Interviewer: The target is Transcriptional regulatory protein, C terminal, from Amycolatopsis pretoriensis: MIDQPGTSVPYAPVPERIQVGGLDLHLDGYRVFASGESLVLSRKEFEILYSLARARGRVCSRKQLQAEVWGDGTHTGSRSLDFHIRSLRVKLGDPGAIVTVRSIGYKIGVAG

The starting nanobody, numbered sequentially, is: EVQLVESGGGLVQAGGSLRLSCVASGISISDSLMAWYRQPPGNERDWVATIAGDVKKYADSVKGRFTVSRDNAKNTLYLQMNSLEPEDTATYYCWDSDRNIWGQGTLVTVSS

Here is the predicted structure of the unmutated complex.
């Protein structure tokens, strides 16, 4: 793989901050606020929520979330995803902030 | 067949109390993330309370007045509502977040 001379690739092409549905996610420092209140999330919980928030209400498939958070080739993605979604719903308080779309995946909820 | 059935709603004067029940059949809710929501007349459904294992979370509007609990032997979720106010008037729904199953609702009317 050969880079073009004199061209630089942006270091961080993903958004540093996302605001959606009463959530305020800061990639710097992995910080999350829900209606102004700081939440303490694990790294995996933050990464899942960030992926969902970045989709801004579009459905994220289970495979998409697994790849974005755990990468391809891990053994734990699908079971670990559902486990972290449940933990995340508890921490958010309103579990409807994350919506299950049957047989497909998850999305940010309108009610959250 | 899997069902959640709410009961215990009715007319009560402000300052009064009610206990709502949500009986599950066809599934065990002992390990489920369960929640109560309410829909005031002409308004959207609002989150009220969540129970997951020993963890209980409440919307700010009901903290100190409402208590969510679960009786695993009866496969039943409860919402104890004290110090009721007219703004608590709504149809109350229970939700199994893990399975995305809703009950039919029970109407609570609080008169001033």

Designer: Every structure and binding effect discussed here is computed, not measured.

Interviewer: What does L33V/S97D do to the nanobody?

Designer: Binder L33 rests against target R86, R89, V90 and P95, while S97 grazes R89 and P95. The mutant scores far below the start, with no reliable pose. Valine may be too short to span that patch, but neither substitution is tested alone.

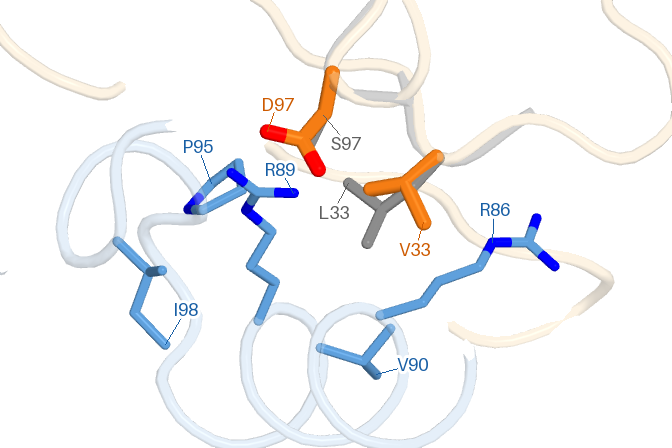
L33V/S97D overlaid on the earlier pose near target R86, R89, V90 and P95, with old side chains gray, new ones orange and target residues blue. Throughout, dashed lines are the polar contacts of just the one model drawn; a bond that most other predictions lack is treated as absent in the text.

Interviewer: And D31A/A52L/D98G?

Designer: Binder D31 makes a backbone hydrogen bond to target R86, D98 forms a salt bridge with it, and A52 touches target V90. This scores far below the start and cannot be placed confidently. Removing two acids near an arginine may contribute.

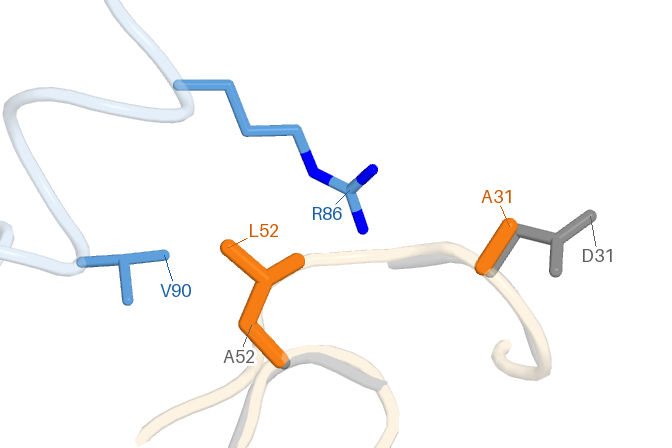
A52L and D31A overlaid on the earlier pose near target R86 and V90.

Interviewer: What about S32A/A52F?

Designer: Binder S32 grazes target R86, and A52 meets target V90. The mutant scores above the start and becomes the incumbent. A32 still only grazes, but F52 covers both R86 and V90. The ring's broader surface plausibly helps, although the substitutions are not separated.

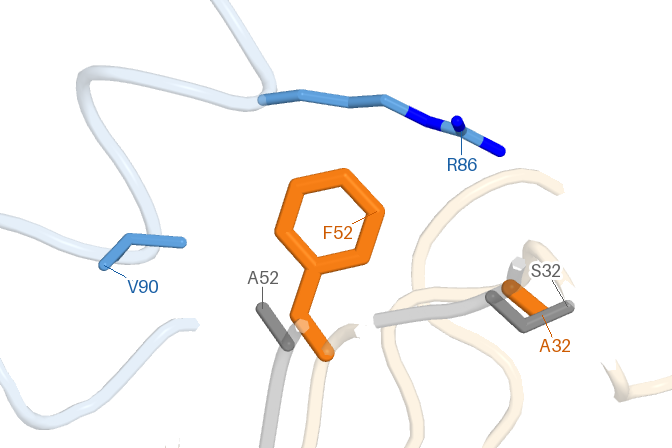
S32A/A52F beside target R86 and V90.

Interviewer: Building on that, D31Y/S97T?

Designer: Binder D31 has its backbone bond to target R86. S97 now lies against target R89, with backbone bonds to it and target T100. The result scores far below the incumbent. Y31 keeps its bond, while T97 trades those contacts for target P95, possibly loosening the CDR3 loop.

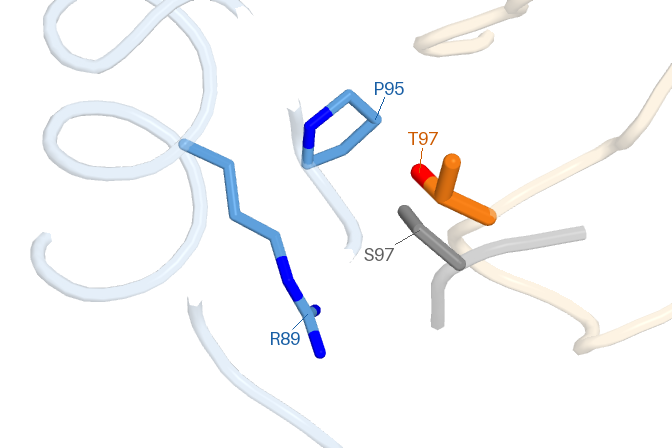
S97T beside target R89 and P95.

Interviewer: How does D98E/R99A fare?

Designer: Binder D98 pairs with target R86, and R99 has no steady partner. It scores about level with the incumbent, which stays. The salt bridge disappears, E98 brushes target T100, and both new residues brush target R102. That bridge seems dispensable here.

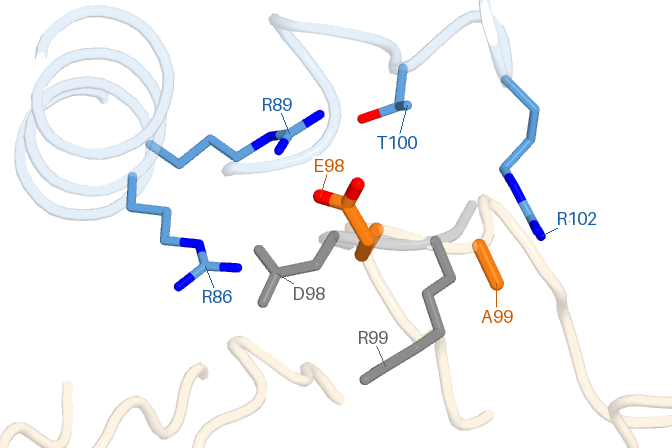
D98E/R99A with target R86, T100 and R102.

Interviewer: And S97D/D98E?

Designer: Binder S97 bonds to target R89 and T100, and D98 to target R86. This scores below the incumbent. D97 forms salt bridges with both arginines, but E98 hardly reaches R86, and binder W95 leaves target G96. The new charge pairs apparently fail to repay the lost contacts.

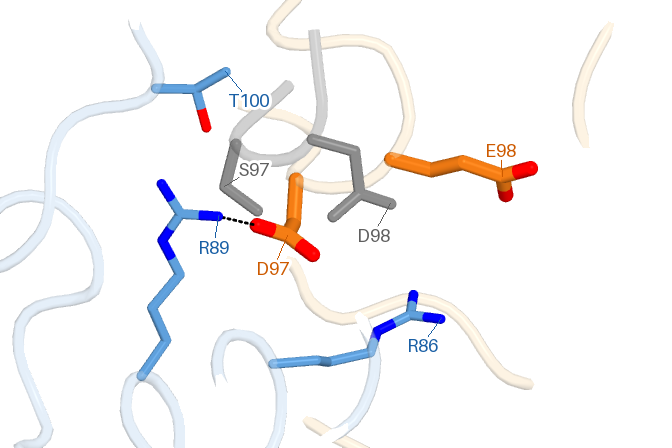
S97D/D98E with target R86, R89 and T100.

Interviewer: What happens with F52A/S97T?

Designer: Binder F52 covers target R86 and V90, and S97 holds target R89 and T100. The pair scores below the incumbent. A52 keeps only V90, and T97 again shifts to target P95. Reduced contact with either arginine could be responsible.

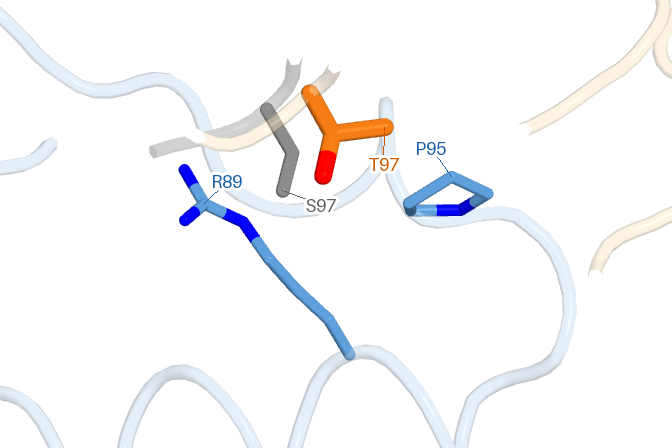
S97T near target R89 and P95.

Interviewer: And V55T/D98E/N100D?

Designer: Binder V55 skims target V90, D98 pairs with target R86, and N100 bonds to the backbone of target T100. It scores below the incumbent. T55 and E98 preserve their predecessors' contacts, but binder positions 97 and 100 both lose their bonds to T100, which may be the cost.

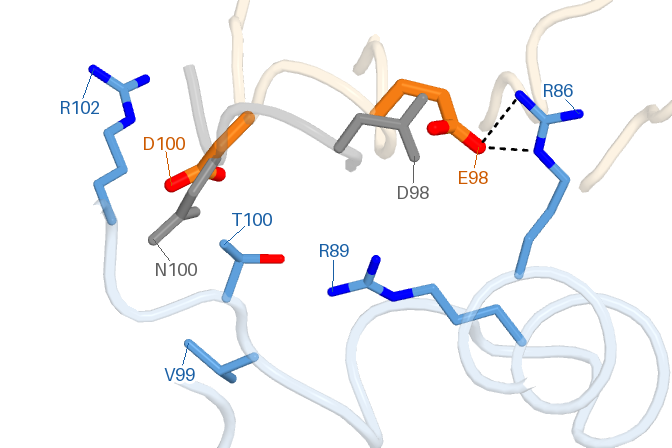
D98E and N100D with target R86, R89 and T100.

Interviewer: What about S97N/D98A?

Designer: Binder S97 engages target R89 and T100, while D98 offsets the charge of target R86. This mutant scores far below the incumbent. N97 hydrogen-bonds to R89, but A98 has no lasting contact, and the bonds to T100 vanish. The losses probably add up.

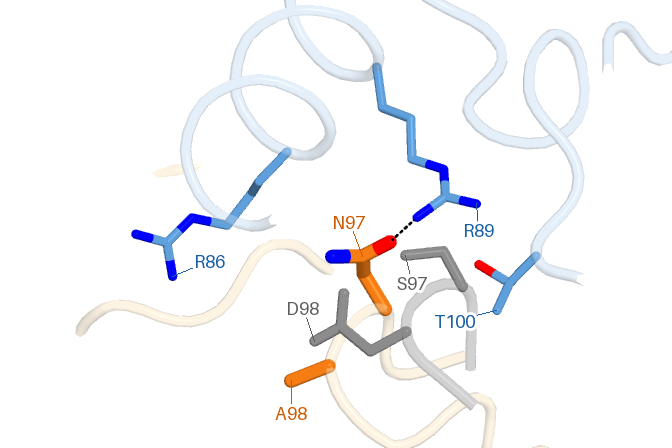
S97N/D98A with target R86, R89 and T100.

Interviewer: How about I29V/D98E?

Designer: Binder I29 has no steady target contact, and D98 has its bridge to target R86. Scoring above the incumbent, this mutant replaces it. E98 keeps the bridge and adds a backbone bond to target T100, while V29 stays off the interface. Glutamate's reach may help, but earlier mutants carrying it bring no gain, so V29 could matter indirectly.

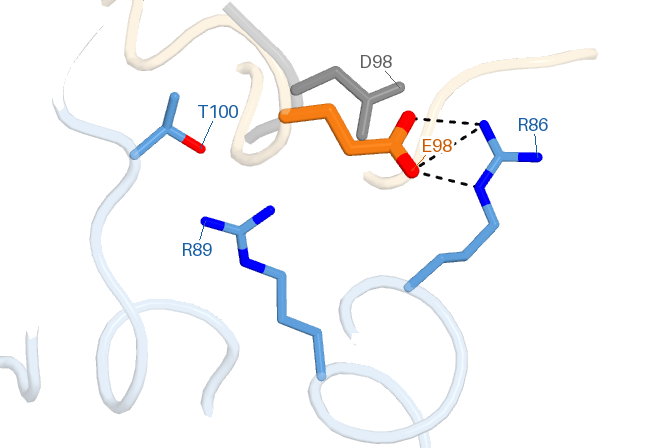
D98E with target R86, R89 and T100.

Interviewer: From there, V55T/S97V?

Designer: Binder V55 skims target V90. S97 sits against target R89 and P95, with a backbone bond to R89. The mutant scores roughly even and is not kept. T55 settles onto V90 and V97 retains the packing without the bond, but binder L33 and A35 lose contacts. Gains and losses may cancel.

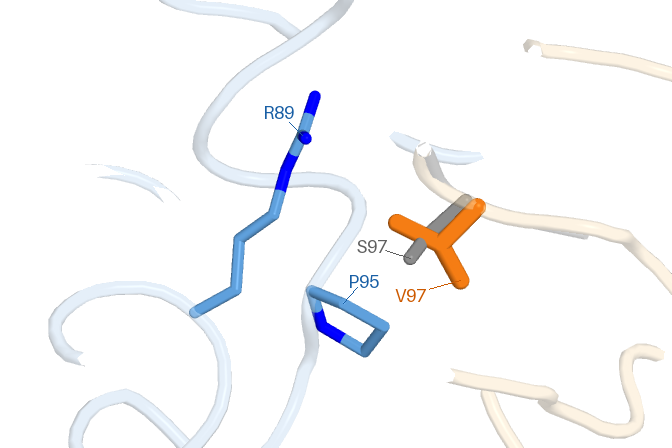
S97V beside target R89 and P95.

Interviewer: And S97W/E98L?

Designer: Binder S97 adjoins target R89 and P95, and E98 links target R86 and T100. This scores far below the incumbent, without a dependable pose. Tryptophan may crowd the site, and leucine cannot form a salt bridge.

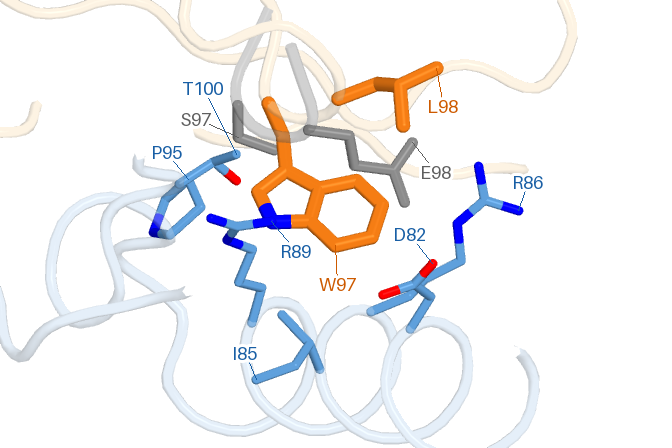
S97W/E98L overlaid on the earlier pose near target R86, R89, P95 and T100.

Interviewer: What does L33M/S97W give?

Designer: Binder L33 spans target R86, R89, V90 and P95, sharing R89 and P95 with S97. It scores far below the incumbent, and its placement is uncertain. Tryptophan's bulk is again a suspect, though methionine may contribute.

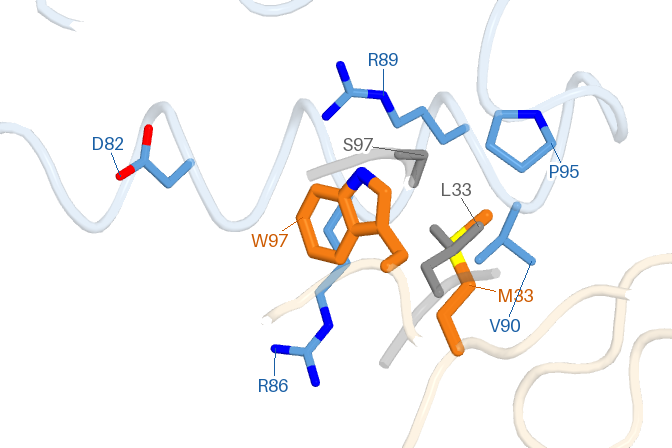
L33M/S97W with target R86, R89, V90 and P95.

Interviewer: And A35K/N100D?

Designer: Binder A35 touches target P95, and N100 bonds to the backbone of target T100. The pair scores far below the incumbent, and no convincing pose emerges. A long, charged lysine probably fits poorly where a methyl group meets proline.

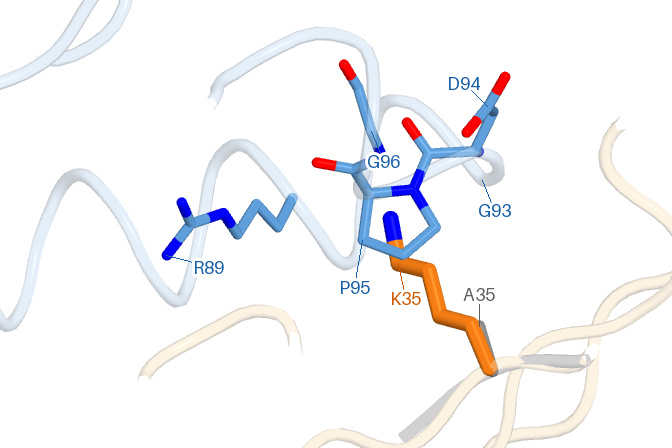
A35K overlaid on the earlier pose near target D94, P95 and G96.

Interviewer: How does F52D/S97Y fare?

Designer: Binder F52 lies over target R86 and V90, and S97 against target R89 and P95. It scores far below the incumbent. D52 bridges to R86 and touches V90, while Y97 contacts both arginines. However, binder D31 and E98 lose their bonds to R86, suggesting that the newcomers displace existing partners.

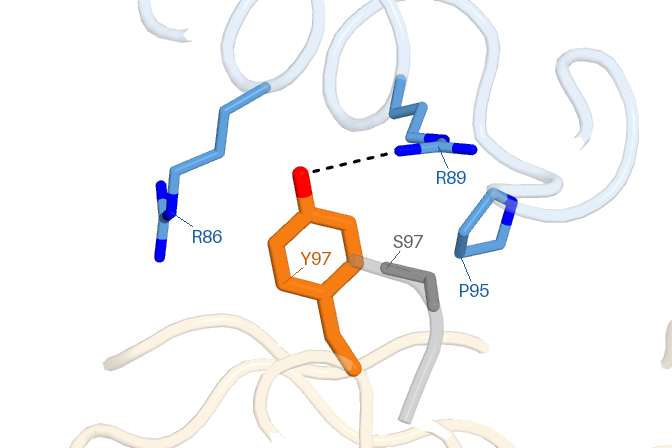
S97Y with target R86, R89 and P95.

Interviewer: What about T50S/N100K?

Designer: Binder T50 touches target P95 and bonds to the backbone of target G93, as N100 does with target T100. This scores far below the incumbent, with no trustworthy pose. Serine lacks a methyl group for packing, and lysine adds positive charge near an arginine-rich surface. Either could hurt.

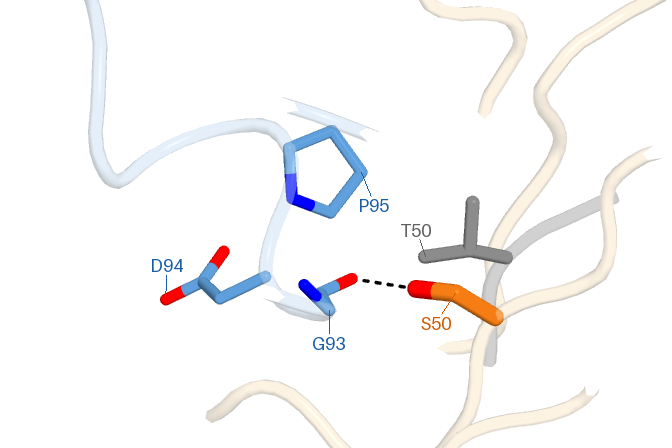
T50S beside target G93, D94 and P95.

Interviewer: And V55T/S97V/N100D?

Designer: Binder V55 grazes target V90, S97 meets target R89 and P95, and N100 bonds to target T100. This scores above the incumbent and takes over. T55 rests on V90, V97 on R89 and P95, and D100 has no steady partner. Since V55T/S97V alone scores level, N100D makes the difference in this background. The contacts don't explain why, and earlier mutants containing N100D score below their incumbents.

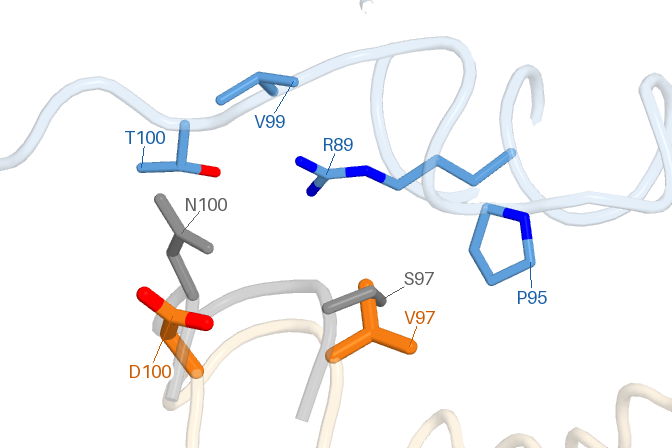
S97V and N100D with target R89, P95 and T100.

Interviewer: Which design is best overall?

Designer: The one carrying I29V/S32A/A52F/V55T/S97V/D98E/N100D, which scores far above the start and has a confidently predicted interface: EVQLVESGGGLVQAGGSLRLSCVASGISVSDALMAWYRQPPGNERDWVATIFGDTKKYADSVKGRFTVSRDNAKNTLYLQMNSLEPEDTATYYCWDVERDIWGQGTLVTVSS

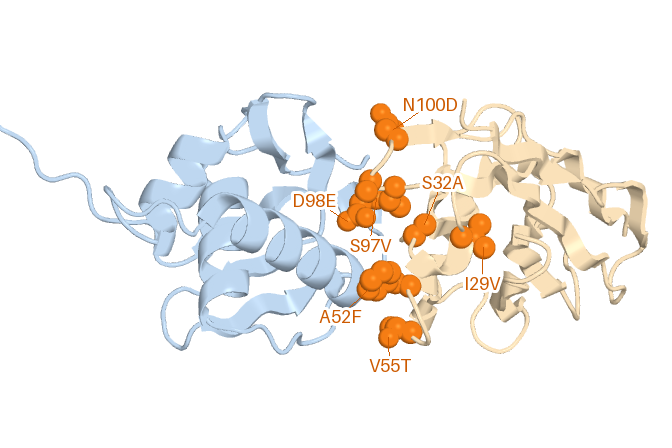
The final complex, with the target pale blue, the binder pale orange and changed side chains as orange spheres.

Interviewer: What does this target want from a binder?

Designer: The predictions favor a close fit around target G93 to G96. Binder W47 and W95 supply aromatic surfaces, Y37 and T50 supply hydrogen bonds, and a small A35 sits against target P95. Along the target helix bearing R86, R89 and V90, they favor leucine at binder position 33, phenylalanine at 52 and an acid at 98 that reaches R86. Valine or threonine suits 55, serine or valine suits 97, and aspartate at 100 depends on its company.

Mutants with aromatics, threonine, asparagine or aspartate at binder position 97 all score below their incumbents, as do those replacing L33, A35, T50 or F52. Those are the changes to avoid, bearing in mind that each comes paired with another substitution.